Editing a nanobody against a bacterial YdhG-like protein

The target is a bacterial YdhG-like domain-containing protein: MDENKNIISTIDEYINQFSPDVQEKLQAIRQIIRENAPQAKEKISWQMPTYDLYGNLVHFAANKSHLGFYPGASGVENFLDKLAEYKNSKGAIQFPYSKPLPAELVAEIVRFRVAENKKYEEYKEEYKKEKKQSKKNKEEK

The starting binder is a nanobody, numbered sequentially along its chain: QLQLVESGGGLVQAGGSMRLSCAASRNVADYFTGWHRQAPGKQRELVAKIFSGFTYYADSVKGRFTISRDNTKNTVYLQMNSLKVEDTAVYYCAAFDYDSGTEYWGQGTQVTVSS

This is the structural model for those sequences.
Amino acid sequence: MDENKNIISTIDEYINQFSPDVQEKLQAIRQIIRENAPQAKEKISWQMPTYDLYGNLVHFAANKSHLGFYPGASGVENFLDKLAEYKNSKGAIQFPYSKPLPAELVAEIVRFRVAENKKYEEYKEEYKKEKKQSKKNKEEK
Amino acid sequence: QLQLVESGGGLVQAGGSMRLSCAASRNVADYFTGWHRQAPGKQRELVAKIFSGFTYYADSVKGRFTISRDNTKNTVYLQMNSLKVEDTAVYYCAAFDYDSGTEYWGQGTQVTVSS
């Protein structure tokens, strides 16, 4: 038995398991993410396409009747005024297969998440500098 | 930190049923939650996951296993029916916080299916 056929490790492998119509939708959202987060790395987490840029950025997945988009709580909260026609929850948005993917909305959310992750990474670097200086001061006492 | 505690594992005959429970130390409504399993000598595999009412099942358990979540009790369940010897494994409850990228894991519970 080939154990590797049951393990999905790339977004290409993930997408290939679906019908051509669903693959088209998955490739469409993948392309929007790539264009708006060109430095993000692709990976698979929890059997879902995942983008990493200083931590998890966004995920997406094919569900029975919709494409699930998971930009996190902030990615939903900051766009609620544009999500009236889509089912959504704290960190999840549903894009029905029966409707065109809202390309510009997805792009806006991805760009927002990119900016957020970059800002958090800058904050982490400043904290490391402060911790290093604090340790140095302690040792002089 | 989120703590996960599994219960309900044990010995069961092939064809039987068993329900696993996973008690979370806090609300998990905004987490992906699910069950992984690891048989001796095999890689850990995602068996089932649930988030916001959406579910995933590995092909090997489709139609036999059902995941559910009770957010009022902070508990995730795995109902396992028509059990087979090949379902023998340590079953781990897990949660994934997609906001921070943090994964939380339970200690595991042994499920043994005898013929």
């Amino acid at each position: 038995m080939d154990e590797n056929k049951n393990i999905i490790s790339t977004i290409d492998e993930y997408i290939n398991q679906f019908s051509p119509d669903v693959q088209e939708k998955l490739q469409a959202i993948r392309q929007i993410i790539r264009e708006n987060a060109p430095q993000a790395k692709e990976k698979i987490s929890w059997q879902m396409p995942t983008y990493d840029l200083y931590g998890n950025l966004v995920h997406f997945a094919a569900n029975k009747s919709h494409l699930g988009f998971y930009p996190g709580a902030s990615g939903v909260e900051n766009f609620l005024d544009k999500l009236a026609e889509y089912k959504n929850s704290k960190g999840a948005i549903q894009f029905p297969y029966s409707k065109p993917l809202p390309a510009e909305l997805v792009a806006e959310i991805v760009r927002f998440r990119v900016a957020e992750n970059k800002k958090y990474e800058e904050y982490k670097e400043e904290y490391k500098k402060e911790k290093k200086q604090s340790k140095k001061n302690k040792e002089e006492k | 930190q989120l703590q996960l505690v599994e219960s309900g594992g044990g010995l069961v005959q092939a064809g039987g049923s068993m329900r696993l429970s996973c008690a979370a130390s806090r609300n998990v409504a905004d987490y992906f939650t699910g069950w992984h399993r690891q048989a001796p000598g095999k890689q850990r595999e995602l068996v089932a996951k649930i988030f916001s009412g959406f579910t995933y099942y590995a092909d090997s358990v489709k139609g036999r296993f059902t995941i559910s979540r009770d957010n009022t009790k902070n508990t995730v369940y795995l109902q396992m029916n028509s059990l087979k010897v090949e379902d023998t494994a340590v079953y781990y409850c897990a949660a994934f916080d997609y906001d921070s990228g943090t994964e939380y894991w339970g200690q595991g519970t042994q499920v043994t299916v005898s013929s």

Every structure described here, and every gain, loss or lack of change in binding, is computed rather than measured.

G34M/F96W/D99T likely makes the nanobody a looser binder than its parent, the starting design. The edits add bulk at position 34 in CDR1 and position 96 in CDR3, and remove a negative charge at position 99. Neither parent nor variant can be placed reliably on the target, so contacts cannot explain the result, and no single edit can be blamed. The starting design remains the parent.

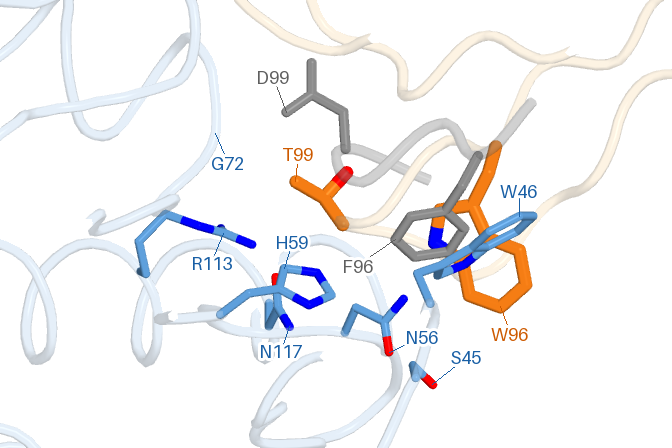
The F96W and D99T edits near target Trp46, Asn56 and His59, with old side chains in gray, new ones in orange and target residues in blue. In every panel, a dashed line is a polar contact in that particular model; some don't hold up in repeat predictions, and the text doesn't count them.

Once D99A is made, the binder is predicted to grip the target more tightly than the parent does. It now settles into a credible pose, in which Ala99 of CDR3 forms a backbone-to-backbone hydrogen bond with target Ala73 and rests against target Lys90. An aspartate might look like a natural partner for that lysine, but a charged group is costly to strip of water, and a small neutral side chain may let the two backbones meet more easily. D99A is carried forward.

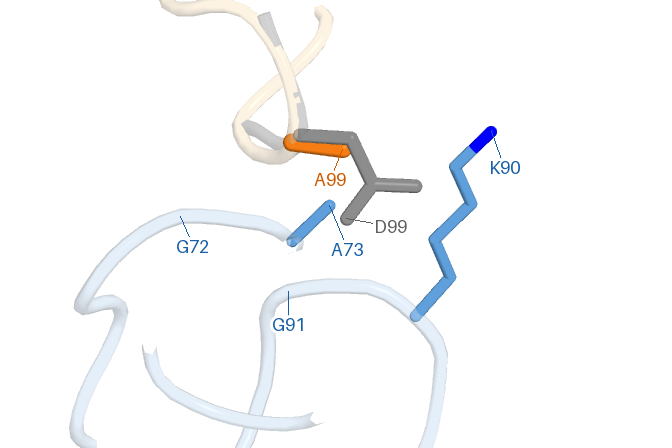
D99A beside target Ala73 and Lys90, with the old binder laid onto the new pose.

A95Y seems to leave predicted affinity intact. Binder Ala95 only grazes target Trp46, and the much larger tyrosine does no more. A hydrogen bond appears elsewhere, between binder Asp59 and target Asn6, without evident benefit. The parent keeps its alanine.

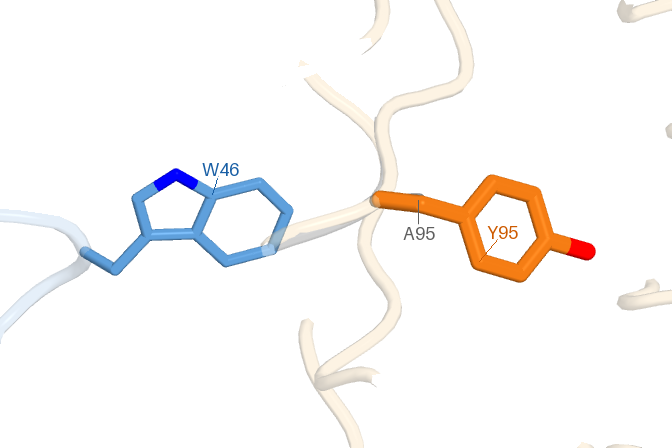
A95Y with target Trp46.

Under A95L, modelled binding to the target is preserved. Leucine, like alanine and tyrosine, stays at the margin of target Trp46. Three such different side chains behaving alike suggest that this position contributes little to the interface. The edit is not kept.

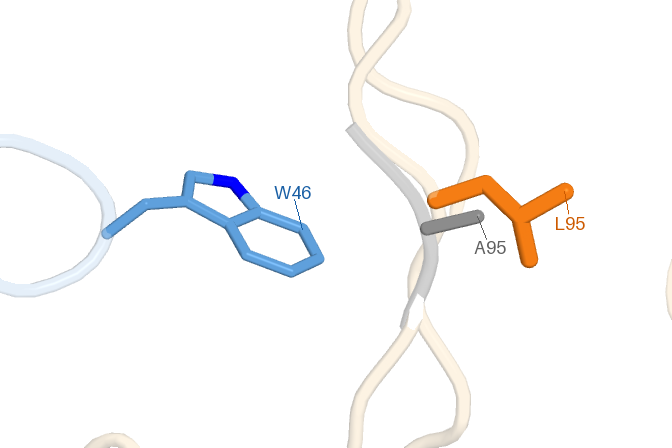
A95L with target Trp46.

Predicted affinity after Y56W stands above that of the parent. This CDR2 residue lies against target Gln47 both before and after the edit. Since the partner is the same, the gain may come from the quality of the contact: tryptophan's double ring offers the glutamine a broader flat surface. Y56W joins D99A in the parent.

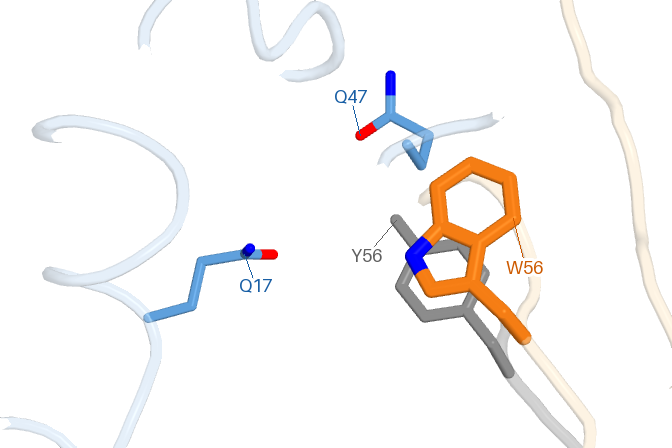
Y56W with target Gln17 and Gln47.

F96L/Y98F/G101L is expected to make the binder neither tighter nor looser than the parent. All three edits lie in CDR3. Binder Phe96 touches target Trp46, Met48 and His59, whereas Leu96 retains only Trp46. At binder position 98, phenylalanine keeps target Tyr70 and Gly91 and picks up Met48, but loses Ala92 and the hydrogen bond to Ser89. Binder Gly101 hardly reaches target Asn56, while Leu101 makes a backbone hydrogen bond to it and packs against both it and target Gly72.

Elsewhere, binder Phe32, Phe54 and Ala99 lose their packing against target Tyr70, Asn63 and Ala73, respectively. Gains and losses may be cancelling, since a neutral combination need not consist of neutral edits. The parent is unchanged.

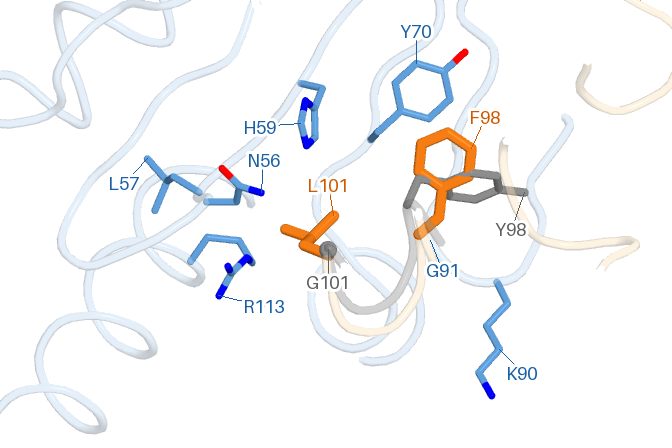
Y98F and G101L among target Asn56, His59, Tyr70 and Gly91.

Once G53S is made, the binder is predicted to hold the target more loosely than the parent does. Neither glycine nor serine at this CDR2 position makes a lasting contact with the target, so the contacts offer no explanation. Glycine can adopt backbone angles that other residues find strained, and the loop may rely on that freedom. Gly53 stays.

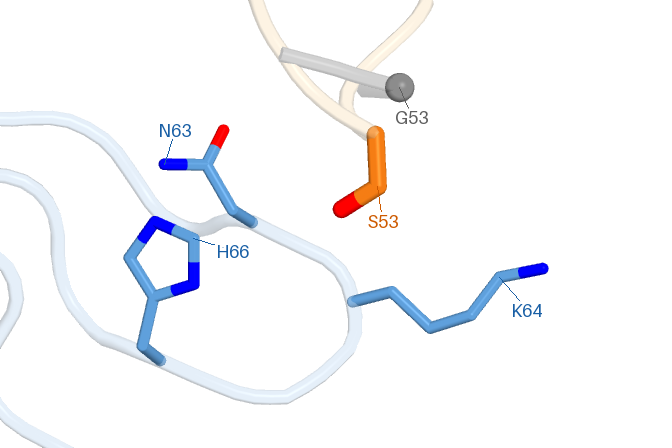
G53S near target Asn63, Lys64 and His66, with the old binder laid onto the new pose.

F32L/F51Y/E103D seems to enhance predicted affinity greatly. In CDR1, Phe32 touches target Trp46, Met48 and Tyr70, while the smaller Leu32 touches only Trp46. In CDR2, position 51 trades a glancing contact with target Tyr70 for equally faint ones with Ser89 and Ala92. In CDR3, Asp103 keeps the hydrogen bond that glutamate makes to target Trp46. Binder Asp59 also gains a backbone hydrogen bond to target Asn6, while binder Phe54, Tyr98 and Ala99 lose packing against target Asn63, Ala92 and Ala73, respectively.

These contacts do not readily explain so large a gain. Leucine may fit better beside the target's tryptophan, and the shorter aspartate may give up less freedom in forming its hydrogen bond, but the credit cannot be divided. All three edits enter the parent.

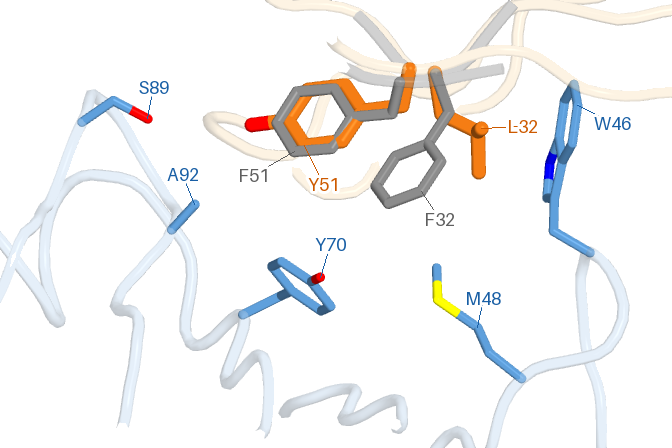
F32L and F51Y with target Trp46, Met48, Tyr70, Ser89 and Ala92.

Under L32N, computed binding to the target is severely impaired. Asparagine still lies against target Trp46, as leucine does, though binder Tyr98 loses its contact with target Gly91. The two side chains are similar in size, which points to polarity as the likely problem: an amide pressed against an aromatic ring gives up water without finding good replacement partners. Leu32 is retained.

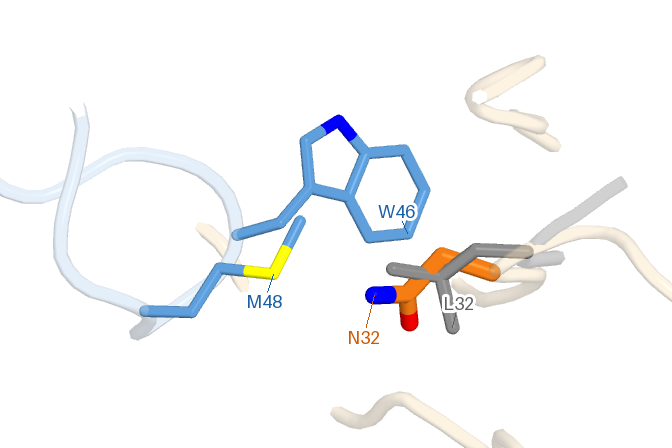
L32N beside target Trp46 and Met48.

Affinity after G101L is predicted to stand above that of the parent. Binder Gly101 already makes a backbone hydrogen bond to target Asn56 in this parent. Leucine keeps that bond and adds packing against target Asn56 and Gly72, plausibly filling space that glycine leaves empty. The same edit brings no net benefit within F96L/Y98F/G101L, where its companions or the different parent may mask it. Although binder Asp59 loses its contacts with target Asn6, G101L is carried forward.

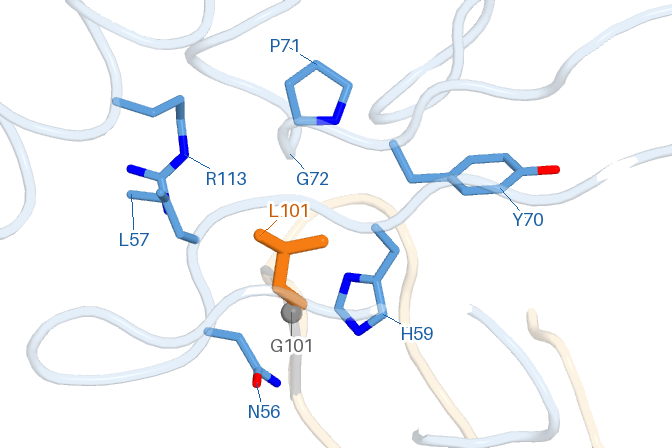
G101L among target Asn56, Leu57, Gly72 and Arg113.

D103L is predicted to make the nanobody a much looser binder than the parent. Binder Asp103 hydrogen-bonds to target Trp46, whereas leucine merely rests against it. Tryptophan is largely nonpolar, but its ring NH is a hydrogen-bond donor, and a leucine side chain has nothing to accept with. New packing by binder Tyr51, Asp59 and Tyr98, against target Tyr70, Asn6 and Met48 respectively, apparently cannot make up for the lost bond. Asp103 stays.

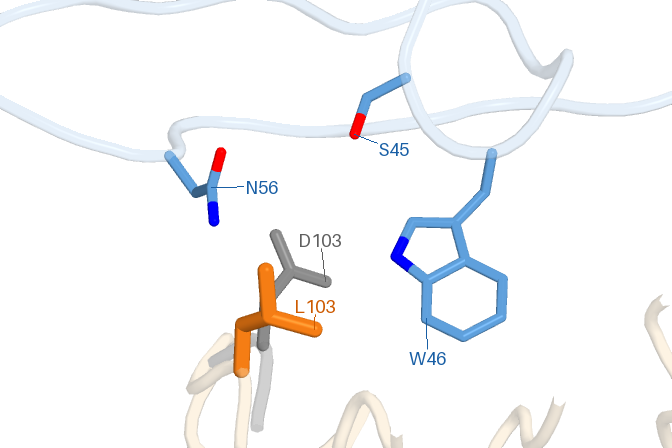
D103L with target Ser45, Trp46 and Asn56.

Once Y98F/A99S/L101S is made, the binder is expected to grip more loosely than the parent does. Binder Phe98 keeps the contacts with target Tyr70 and Gly91 and adds Met48, and Ser99 reproduces alanine's contacts. Binder Ser101 holds the backbone hydrogen bond to target Asn56 but loses the packing against Asn56 and Gly72. That loss is a reasonable suspect, given the result of G101L, though this variant does not isolate it. New contacts from binder Glu45 and Trp56 to the target's N-terminal stretch do not rescue the variant, and it is set aside.

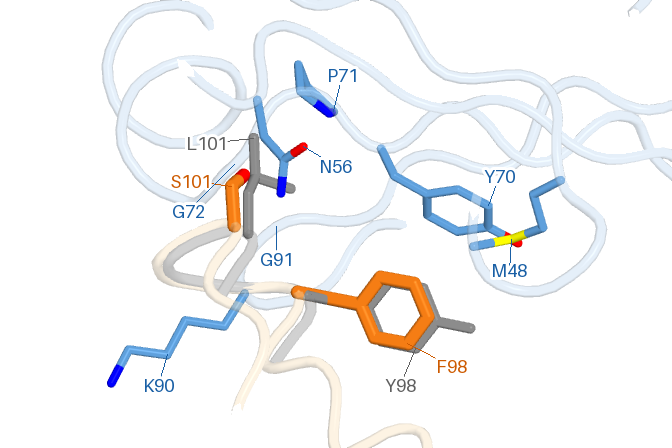
Y98F and L101S with target Met48, Asn56, Tyr70, Gly72 and Gly91.

Y98F alone appears to leave computed affinity intact. The ring still lies against target Tyr70 and Gly91 and now reaches Met48, while binder Trp56 gains a contact with target Ile7, and binder Tyr57 and Asp59 gain backbone hydrogen bonds to target Asn6. The hydroxyl thus seems dispensable, which shifts suspicion in the previous variant toward the serines. The parent keeps Tyr98.

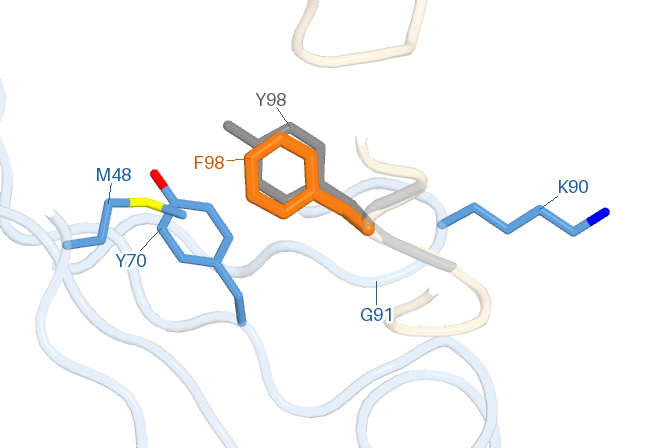
Y98F among target Met48, Tyr70, Lys90 and Gly91.

Under F96L, predicted binding is preserved. In this parent, both phenylalanine and leucine pack against target Trp46 and His59, so a nonpolar side chain seems sufficient without an aromatic ring. Binder Glu45 and Trp56 again pick up contacts near the target's N-terminus, to no net effect. Phe96 stays.

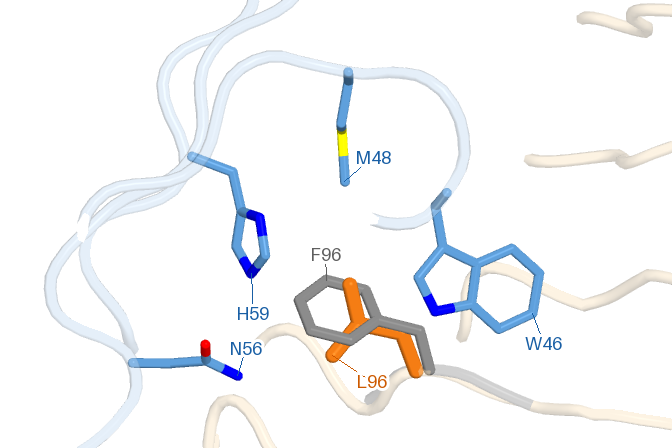
F96L with target Trp46, Met48, Asn56 and His59.

Modelled affinity after V28I stands level with that of the parent. This CDR1 position has no persistent contact with the target as either valine or isoleucine, so the extra carbon presumably has nothing to act on. The edit is not kept.

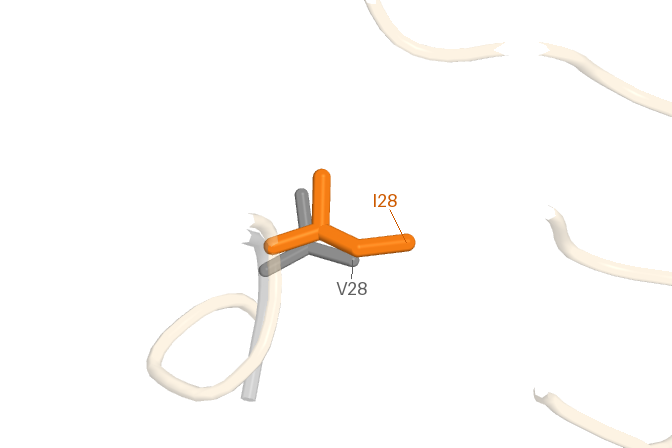
V28I, with no target residue close enough to be drawn.

L32D/A99M/L101Q is expected to make the nanobody a looser binder than the parent. Binder Met99 keeps alanine's contacts and adds packing against target Ala73. Binder Gln101 keeps leucine's contacts and adds hydrogen bonds to target Arg113 and the backbone of target Leu57. Binder Asp32, however, puts a charge against target Trp46 where leucine offers a nonpolar surface. By analogy with L32N, that cost may outweigh the new contacts, although the three edits are not tested separately. None is carried forward.

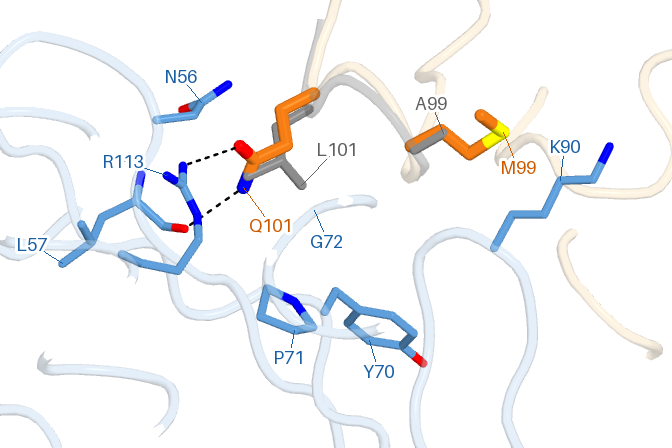
L101Q and A99M with target Asn56, Leu57, Gly72, Lys90 and Arg113.

Once G34N is made, the binder is predicted to grip far more loosely than the parent does. Gly34 in CDR1 only brushes target Trp46, while asparagine presses directly against it. Binder His36, Leu46 and Lys49 all lose their packing against that tryptophan, and binder Asp103 and Trp105 pack against it instead. Glycine probably leaves room for the ring, and the added side chain displaces it from its seat. The earlier variant containing G34M is consistent with this idea but cannot confirm it. Gly34 stays.

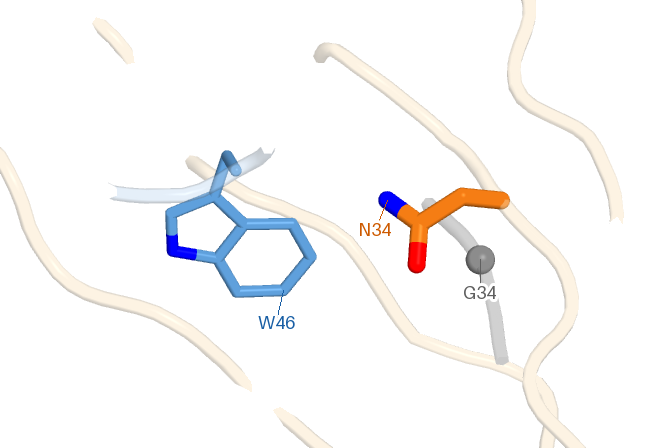
G34N beside target Trp46.

T33M seems to leave predicted affinity intact. Threonine and methionine at this CDR1 position both make only marginal contact with target Trp46, and a new contact between binder Asp59 and target Asn6 makes no evident difference. Position 33 lies between two sensitive positions, but its side chain may point away from the tryptophan. The edit is not kept.

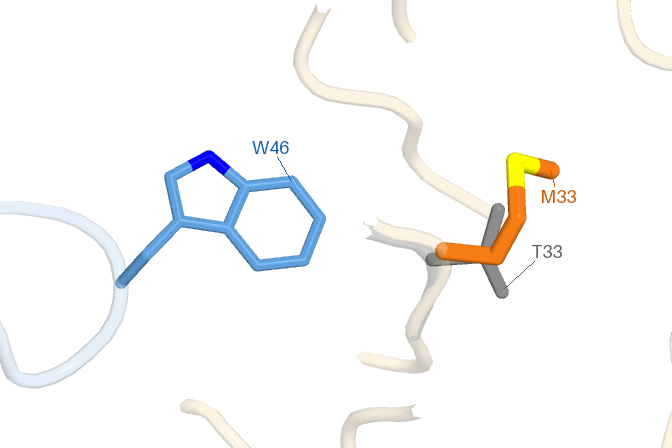
T33M with target Trp46.

The best design overall carries F32L/F51Y/Y56W/D99A/G101L/E103D. It is predicted to bind far more tightly than the starting design, and its interface is modelled with confidence.

Its sequence is: QLQLVESGGGLVQAGGSMRLSCAASRNVADYLTGWHRQAPGKQRELVAKIYSGFTWYADSVKGRFTISRDNTKNTVYLQMNSLKVEDTAVYYCAAFDYASLTDYWGQGTQVTVSS

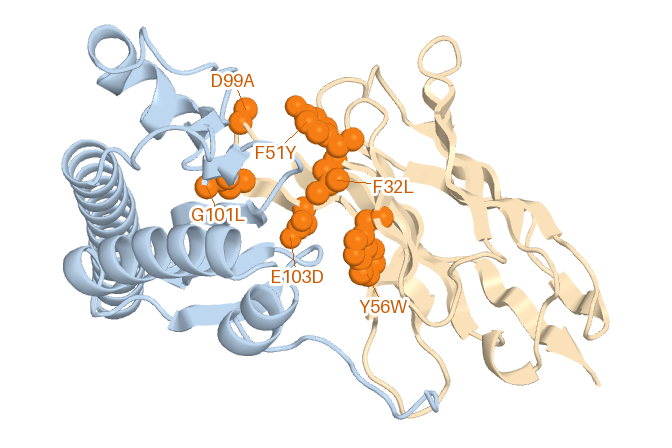
The whole final complex, with the target in pale blue, the binder in pale orange and the side chains that differ from the start as orange spheres.

Above all, the predictions favor a binder that encloses target Trp46. Binder Leu32, Lys49, Ala94 and Phe96 pack around it, together with framework residues His36 and Leu46, and Lys49 also hydrogen-bonds to its backbone. The preferred site has a nonpolar side chain at binder position 32, glycine at 34 to leave room, either phenylalanine or leucine at 96, and a hydrogen-bond acceptor such as aspartate at 103.

Around that site, the predictions favor tryptophan at binder position 56 against target Gln47, and accept either tyrosine or phenylalanine at 98 against target Tyr70 and Gly91. They prefer alanine to aspartate at 99, where the backbone pairs with target Ala73, and leucine to glycine at 101, where the side chain covers target Asn56 and Gly72. The substitutions tried at binder positions 28, 33 and 95 make little difference.

The predictions argue against a polar residue at binder position 32, added bulk at 34, serine in place of Gly53 and loss of the hydrogen bond at 103. They also give little reason to pursue contacts with the target's N-terminal stretch, which come and go without tracking predicted affinity.